# Shaping a nanobody interface on a DUF4357 protein

The target is a DUF4357 domain-containing protein from Ligilactobacillus ruminis: MDDGPEKCRAGLFHLSGRGIEATGYEAADGSFVVCRESGFSMIEVASCPKKKLRAKLIAEGKVKNGVFTEDVSFTSKSGAAGCVLGASVDGVKAWK

The starting binder is a nanobody: QVQLVESGGGSVQAGGSLRLSCAASGTTVRDSAFGWFRQAPGKEREGVAALNAYFGSTYYADSVKGRFTVSLDNAKNTVYLQMNSLKPEDTALYYCAASTRRFGGLLYEEFYDYWGQGTQVTVSA

Here is the predicted structure of the unmutated complex.
């Protein structure tokens, strides 16, 4: 049985910034999972490195009204942070 | 049931200060997130300041950074908005809002489930 929702309820890492609060965890395969109900900045700065991914998540309905509707897996913590915040960030330092 | 009652609004000249209060009942402020929103005539309501009491984080709109401070008093179950260096463009109906969610976007109206009725702030030139 997949315990993914329980891990997200517990939360392992926390990201705060740009008006949002998000949580996520490192999965066994090295990916980083951002938990459902995490905040997602709808304000994207020009330097954001994840513009296409952000647009894809919105189009797929995985983000609505500034919130993740489901858990989303990212290849790295930095990619996740940039996507969530809509900006260029140091993802290792951003997730605490 | 969560209820929010704002107070402290009024009229003040530009450069002045006001402190808004938001007394909460039906929830403990340390278990909640709070936002202050404002709506000027003919404009959409906008997020001004927010506090997530669970994480101790605070957020401000760029237009008020350095002038406004959000805080809380656990003993009084109350959230405050200190507004300094007020400008005529700060004139608006100010609302307190609350959510029991820990995660989300705190300056977005959709984050909040409970709303006060608002208190008017008027800043004269």
């Amino acid at each position: 049985m997949d315990d993914g929702p329980e891990k997200c309820r517990a939360g392992l890492f926390h990201l705060s910034g740009r008006g949002i609060e998000a949580t996520g965890y490192e999965a066994a395969d090295g990916s980083f999972v951002v938990c459902r109900e995490s905040g997602f900045s709808m304000i994207e700065v020009a330097s954001c490195p994840k513009k296409k991914l952000r647009a894809k998540l919105i189009a797929e309905g995985k983000v609505k009204n500034g919130v993740f509707t489901e858990d989303v897996s990212f290849t790295s913590k930095s990619g996740a942070a940039g996507c969530v915040l809509g900006a260029s960030v140091d993802g290792v330092k951003a997730w605490k | 049931q969560v209820q929010l009652v704002e107070s402290g609004g009024g009229s003040v000249q530009a450069g002045g200060s006001l402190r808004l209060s938001c007394a909460a009942s039906g929830t403990t402020v340390r278990d909640s997130a709070f936002g202050w929103f404002r709506q000027a005539p003919g404009k959409e309501r906008e997020g001004v300041a927010a506090l997530n009491a669970y994480f101790g984080s605070t957020y401000y709109a760029d237009s008020v950074k350095g002038r406004f401070t959000v805080s809380l008093d656990n003993a009084k179950n109350t959230v405050y908005l200190q507004m300094n260096s007020l400008k005529p463009e700060d004139t608006a109906l100010y609302y307190c809002a609350a959510s029991t969610r820990r995660f989300g976007g705190l300056l977005y109206e959709e984050f909040y489930d409970y709303w006060g009725q608002g208190t008017q702030v008027t800043v004269s030139a």

The site comprises target strands spanning H14 to T23, which turn near R18, and neighbouring loops around E37 to M42 and N65 to G66. In the nanobody's CDR2, F55 rests on target H14 and E21, while S57 and Y59 hydrogen-bond to E21. In CDR3, F103 covers target E21 to T23, and the backbones of G104 and L106 pair with those of target E21 and G19. Binder Y108 bonds to the backbone of target M42, and binder E110 meets N65.

Numbering is sequential along each chain and follows no antibody scheme. Every mutation is in the binder, and each mutant is built on and compared with the running best, initially the starting design. All structures and binding effects described here are computed predictions, not experimental results.

## CDR2 and CDR3 along the strands

The first mutant, F103V, shrinks the aromatic residue lying on target E21, A22 and T23. Predicted affinity is essentially unchanged, and F103 stays. Valine keeps E21 and A22 and exchanges T23 for target E37 and S38, while binder Y59 gains a hydrogen bond to target S16. The gains and losses may simply cancel.

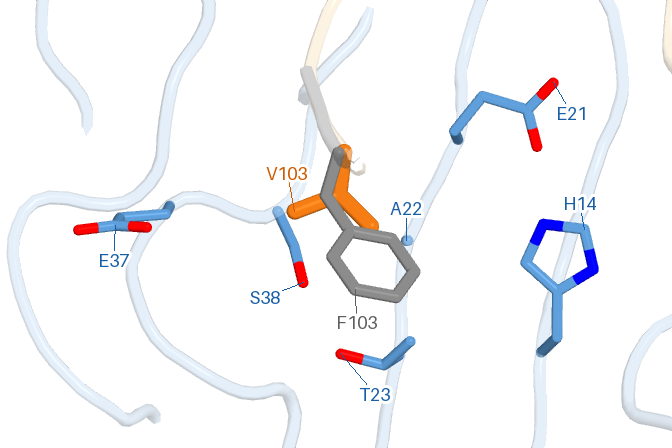
F103V near target E21, A22, T23, E37 and S38, with the old side chain gray, the new one orange and target residues blue. Throughout, dashed lines are the polar contacts of just the one model drawn; the description keeps to bonds found in a majority of the models.

G105R puts a long, positive side chain on a CDR3 glycine that only grazes target G19, I20, G39 and G66. The mutant is predicted to bind far more weakly. No reliable pose emerges, so contacts cannot explain the loss.

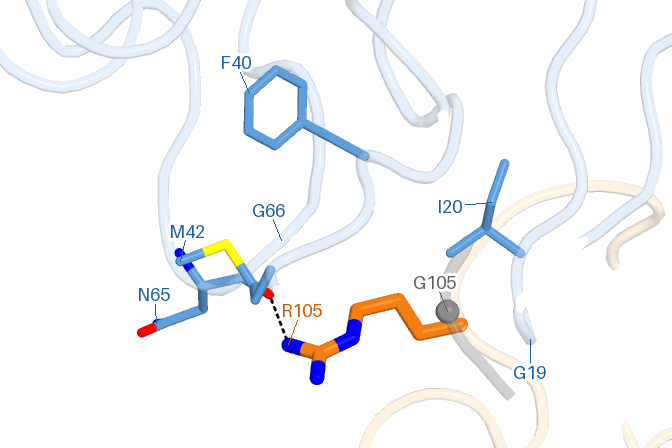
G105R beside target G19, I20, F40, M42, N65 and G66.

In CDR2, Y59H replaces a tyrosine that lies against target G17, G19 and E21 and hydrogen-bonds to E21 and the I20 backbone. Predicted affinity rises, and H59 enters the running best. Histidine retains the E21 bond, bonds to the G19 backbone and rests on G17, G19 and I20, while binder N52 and L106 settle against target E21. The smaller polar ring probably fits this glycine-rich turn more closely.

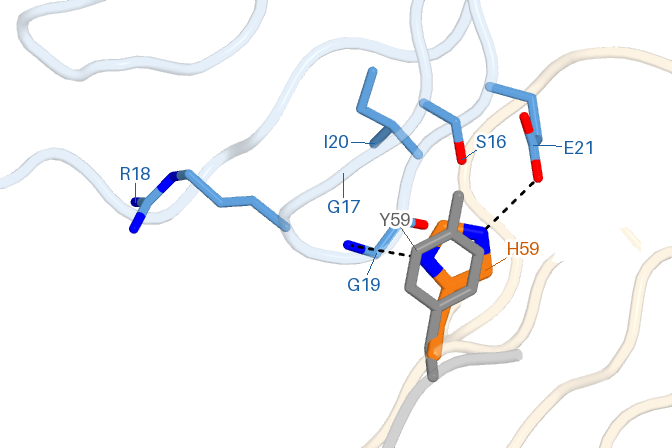
Y59H at the target segment from S16 to E21.

G105R is next made alongside H59, where the glycine lightly brushes target G19, I20, G39, G66 and V67. The mutation is expected to hurt and is dropped. Arginine contacts target I20 and N65 to V67 and bonds to the N65 backbone, but binder Y108 loses its packing on target M42 and G66. The new contacts may not repay that displacement.

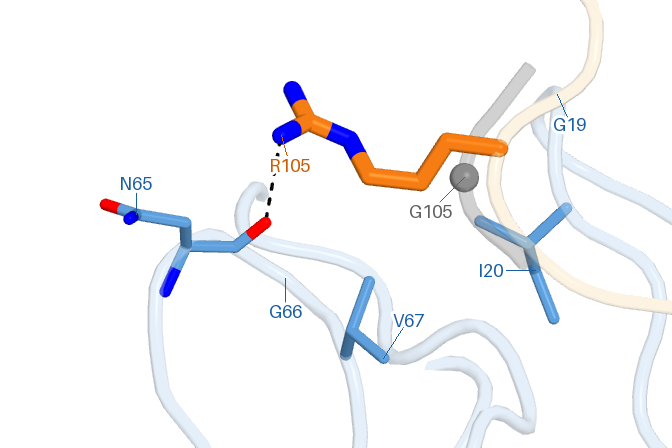
G105R with target G19, I20, N65, G66 and V67.

G104I adds a branched side chain to the glycine whose backbone now bonds to those of target E21 and E37. Predicted affinity falls steeply. The complex cannot be placed with confidence, though a plausible reading is that such close backbone pairing leaves no room for isoleucine.

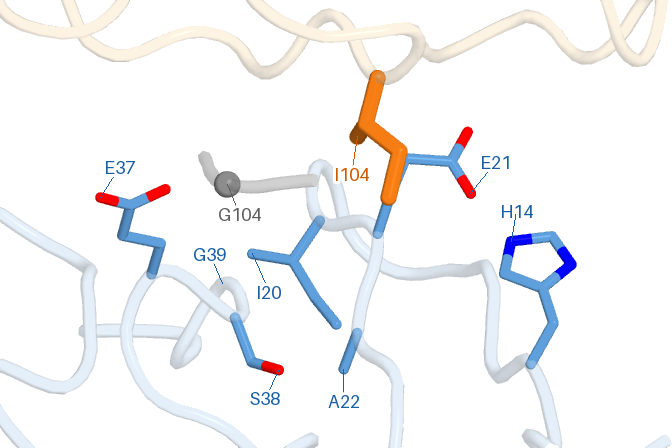
G104I laid onto the earlier design's pose, near target I20 to A22 and E37 to G39.

F103V is now combined with H59, again removing the ring that covers target E21, A22 and T23. This mutant is predicted to bind more tightly and becomes the running best. Valine touches target E21, A22, E37 and S38, just as it did beside Y59, so its contacts do not explain the difference. H59 may subtly alter how CDR3 sits, letting a compact side chain fit better.

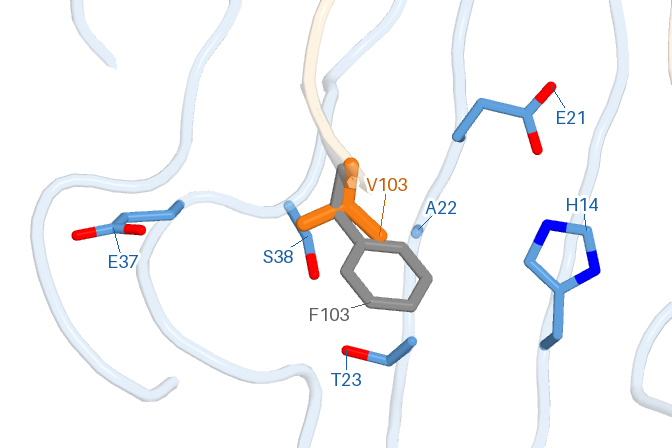
F103V among target H14, E21, A22, T23, E37 and S38.

## The target loops and the flanks of E21

R102K/G105R changes an arginine that skims target E21 and the glycine lying loosely by target G19, I20, G39, G66 and V67. The pair is expected to help, and both mutations are carried forward. K102 remains marginal, whereas R105 lies on target I20 and G66 and bonds to the N65 backbone, and binder H59 adds packing on target E21. Arginine is well suited to donating hydrogen bonds to a loop's carbonyls, and V103 may have made it easier to accommodate, but this mutant does not separate the two mutations.

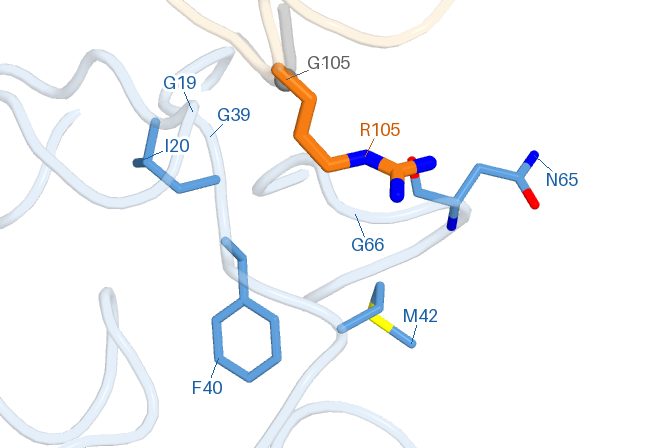
G105R between target G19 and I20 and loop residues including M42, N65 and G66.

S57R/R105Y alters the serine bonded to target E21 and the arginine that engages target I20, N65 and G66. The mutant is predicted to bind worse. R57 forms a salt bridge with E21, and Y105 spreads over target G19, I20, S41, M42 and G66, but the N65 bond disappears and binder V103 leaves target A22. These losses may outweigh the salt bridge, although either mutation could be responsible.

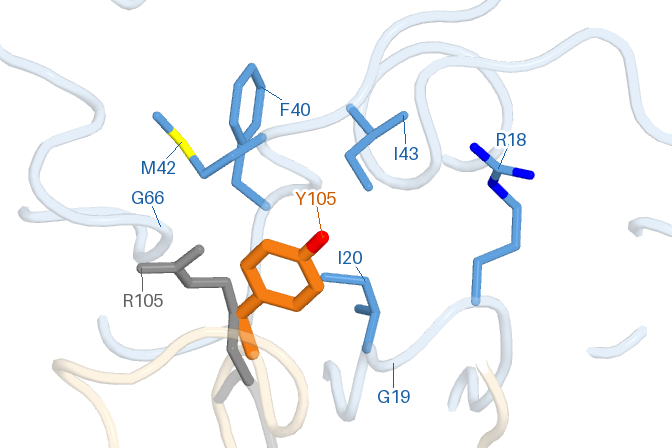
R105Y near target R18 to I20, F40, M42, I43 and G66.

F55W/G104A enlarges both the ring on target H14 and T23 and the glycine paired with the target E21 backbone. A large fall in predicted affinity follows. W55 keeps the same partners, and A104 keeps its backbone bond while touching target V67. However, the pose shifts, and binder V103 loses target E21, A22 and E37. Crowding at 104 would agree with G104I, though tryptophan may contribute.

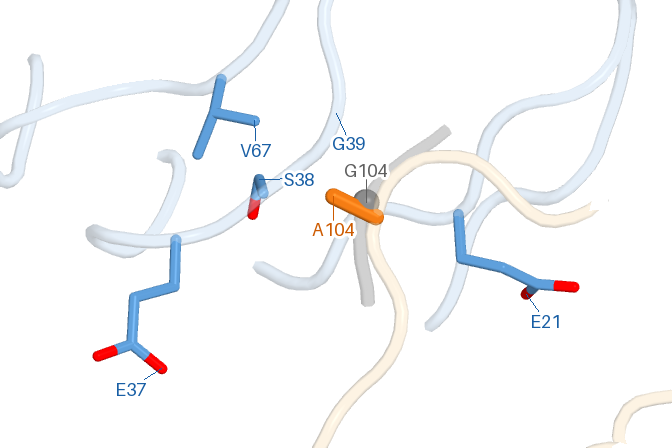
G104A with target E21, E37, S38, G39 and V67.

## The rim of the interface

R30S/Y108S places serine at a CDR1 position and a CDR3 position, neither of which holds a steady target contact in the running best. Predicted affinity rises, so both serines are kept. They make no lasting contact either, but binder R105 now reaches target M42. Removing the tyrosine, which once occupied that spot, may give the arginine room, although an effect of R30S cannot be excluded.

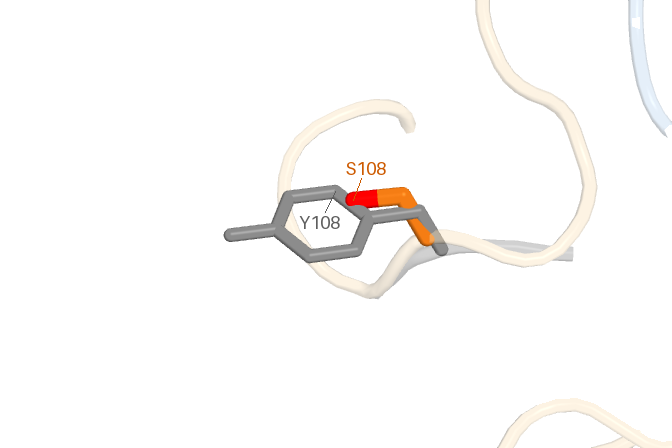
Y108S, with no target residue near enough to be drawn.

## Side chains facing the turn and the loops

F55L/R105K replaces the ring on target H14 and the arginine that lies on target M42 and G66 and bonds to the N65 backbone. This mutant is predicted to bind much worse. L55 still meets H14, and K105 keeps N65 and G66, but the M42 contact is gone, as is a bond from binder H59 to target S16. Preserving hydrophobicity and charge appears insufficient, with each mutation's share unresolved.

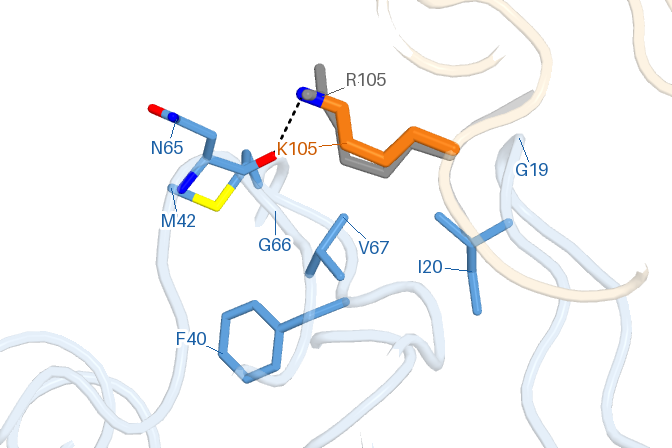
R105K near target G19, I20, F40, M42 and N65 to V67.

R105I alone substitutes a branched hydrocarbon for the arginine spanning target M42, N65 and G66. Predicted affinity falls sharply. Isoleucine touches target I20 and G66 but neither reaches M42 nor bonds to N65, which suggests that length and hydrogen bonding matter more here than hydrophobic bulk.

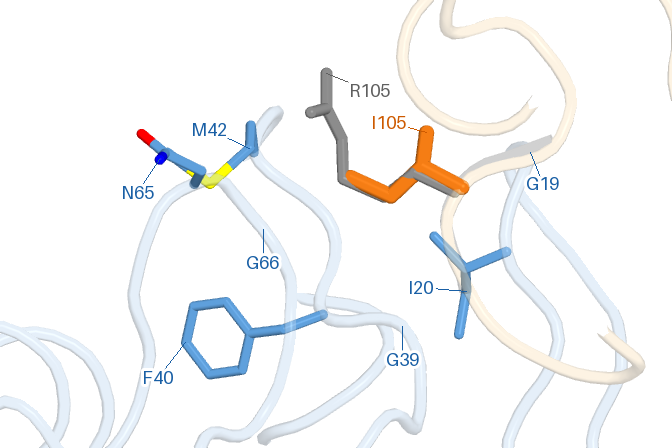
R105I with target G19, I20, G39, F40, M42, N65 and G66.

H59Y restores the starting tyrosine in place of a histidine that contacts target S16, G17 and G19 to E21, bonding to S16, E21 and the G19 backbone. The reversal is expected to hurt greatly. Tyrosine keeps the E21 bond and touches target R18, but it bonds to the backbones of G17 and I20 instead of G19 and loses S16. The geometry of the ring against the turn seems more important than merely having polar partners.

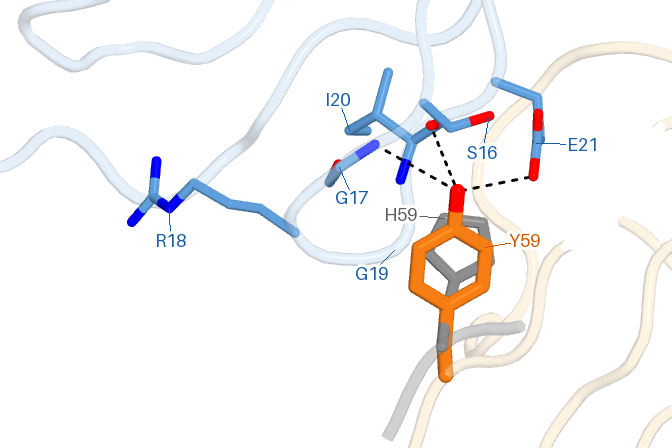
H59Y against target S16, G17, R18, G19, I20 and E21.

R105Y, now on its own, sets an aromatic ring where arginine meets target M42, G66 and the N65 backbone. The mutant is predicted to bind more weakly. Tyrosine rests only on target G19 and I20, so the likely cost is the lost hold on the loops.

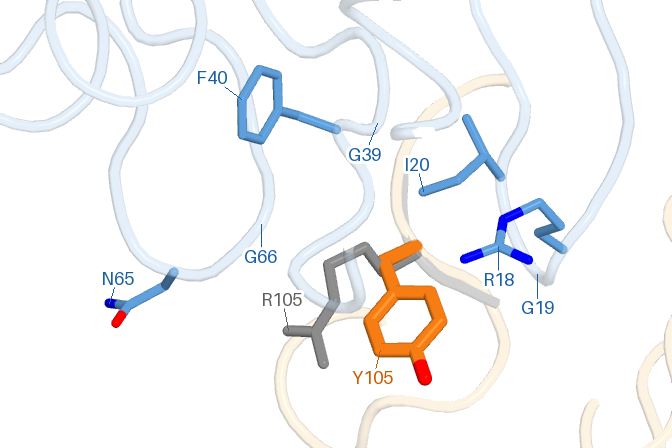
R105Y beside target R18 to I20, G39, F40, N65 and G66.

H59Y/K102P exchanges the histidine bonded to target S16, G19 and E21 together with the lysine that just brushes E21. Predicted affinity falls a long way. Y59 bonds to S16 and E21 this time, but again to the backbones of target G17 and I20 rather than G19, while P102 stays peripheral. The S16 bond is apparently not enough to rescue tyrosine, although proline could add a cost of its own.

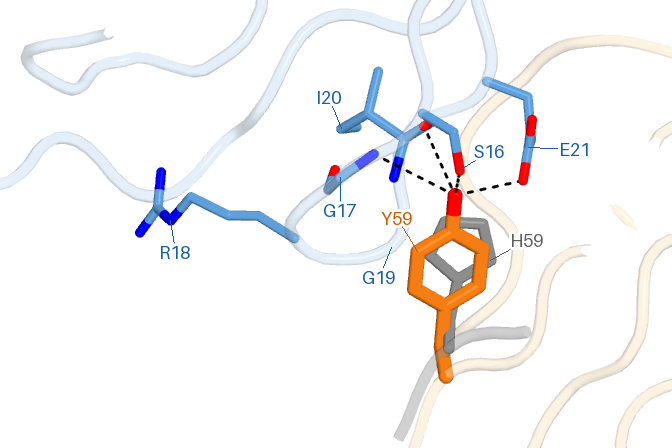
H59Y alongside target residues S16 to E21.

## Around target H14, G19 and E21

F55T swaps the phenylalanine on target H14 for a small polar residue. The change is expected to hurt. Threonine still touches H14, and binder S57 gains a bond to target S16, but a broad aromatic face probably covers the histidine better.

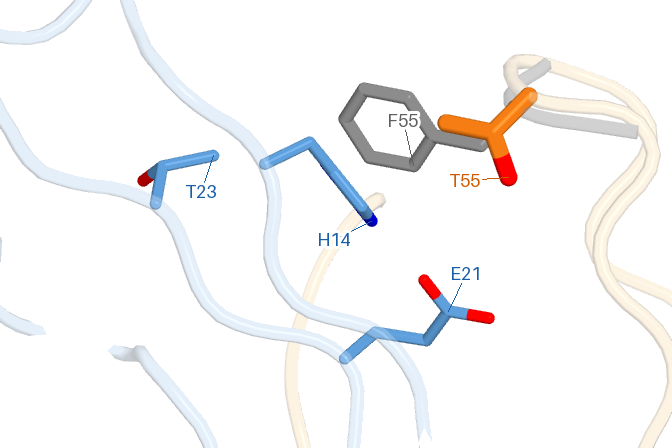
F55T with target H14, E21 and T23.

K102R returns arginine to a position that scarcely meets target E21. Predicted affinity holds about level, and the running best keeps K102. Arginine is equally peripheral, which suggests that the earlier gain from R102K/G105R owes more to R105.

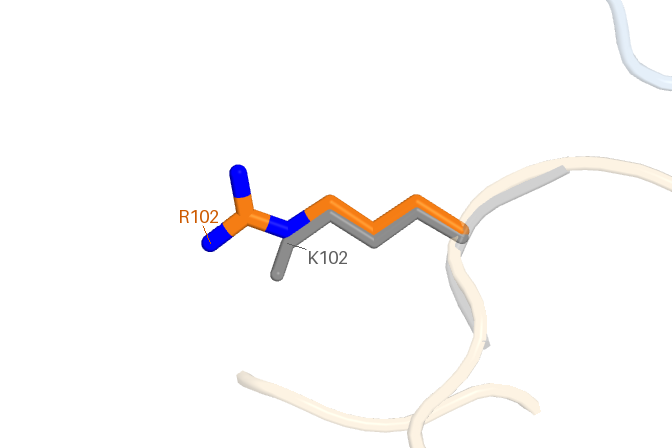
K102R, with no target residue within drawing distance.

K102N/L106K changes that same lysine at the edge of target E21 and the leucine that leans on E21 while pairing with the target G19 backbone. The mutant is predicted to bind far worse. It yields no dependable pose, so there are no contacts to interpret. Because position 102 hardly engages the target, disturbance at 106 is the likelier cause, but it is not isolated.

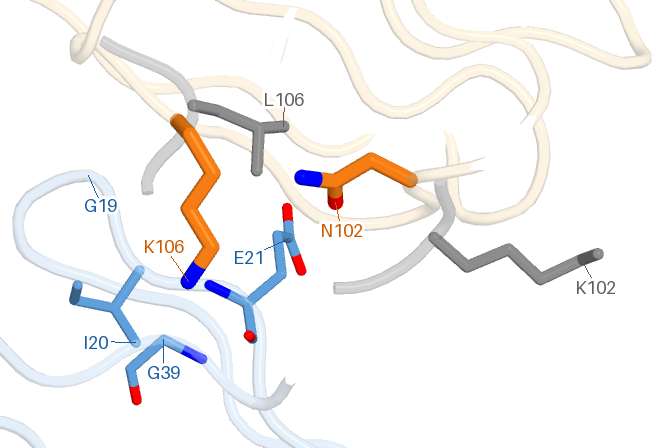
K102N/L106K laid onto the earlier design's pose, with target G19, I20, E21 and G39.

N52K/R105S replaces a CDR2 asparagine resting on target E21 and the arginine on target M42, N65 and G66. Predicted affinity falls. K52 touches E21 without forming a salt bridge, and S105 bonds only to the G66 backbone. Binder H59 also loses its bond to target S16, and binder V103 its contact with target T23. Serine's short reach fits the other losses at 105, though K52 may share the cost.

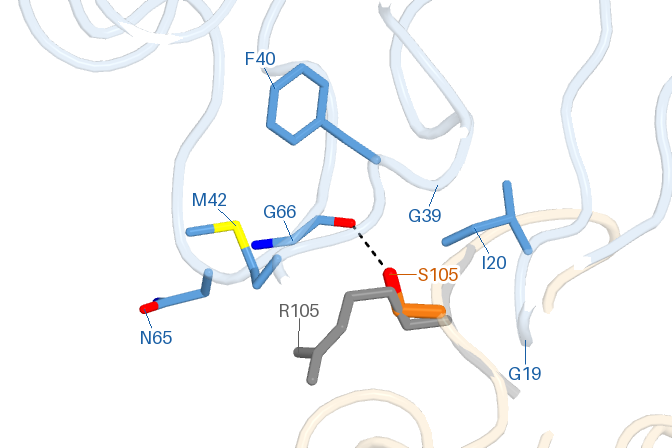
R105S near target G19, I20, G39, F40, M42, N65 and G66.

## The interface as a whole

The overall best design is R30S/Y59H/R102K/F103V/G105R/Y108S, which has a confidently modelled interface and is predicted to bind far more tightly than the start: QVQLVESGGGSVQAGGSLRLSCAASGTTVSDSAFGWFRQAPGKEREGVAALNAYFGSTHYADSVKGRFTVSLDNAKNTVYLQMNSLKPEDTALYYCAASTRKVGRLLSEEFYDYWGQGTQVTVSA

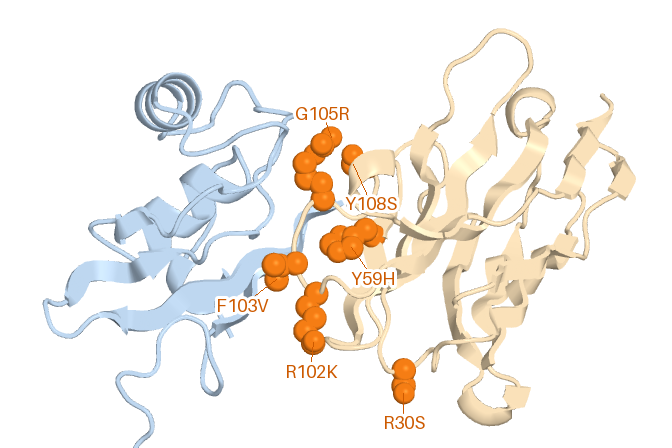
The whole final complex, with the target pale blue, the binder pale orange and side chains that differ from the start as orange spheres.

The predictions favor a binder that pairs its backbone with target G19 and E21 through L106 and G104, and surrounds E21 with N52, S57, H59, V103 and L106. They prefer histidine to tyrosine at binder position 59, against the glycine-rich turn, and phenylalanine to threonine at 55, over target H14. With H59 present, compact valine is favored at 103, between the strand and target E37 and S38.

At binder position 105 the preferred residue is arginine, which reaches target M42, G66 and the N65 backbone. That preference depends on context, since the same mutation is predicted to hurt in both designs that still carry F103. Position 102 accepts lysine or arginine, and serines at 30 and 108 are favored as a pair.

The predictions argue against adding a side chain at 104, replacing R105 with a shorter or aromatic residue once its surroundings are established, and restoring tyrosine at 59. Mutants that bring new positive charge near target E21, at binder positions 52, 57 or 106, are also disfavored, although each carries a second mutation. Close fit and hydrogen bonds to the target's backbone appear to count for more here than added bulk or complementary charge.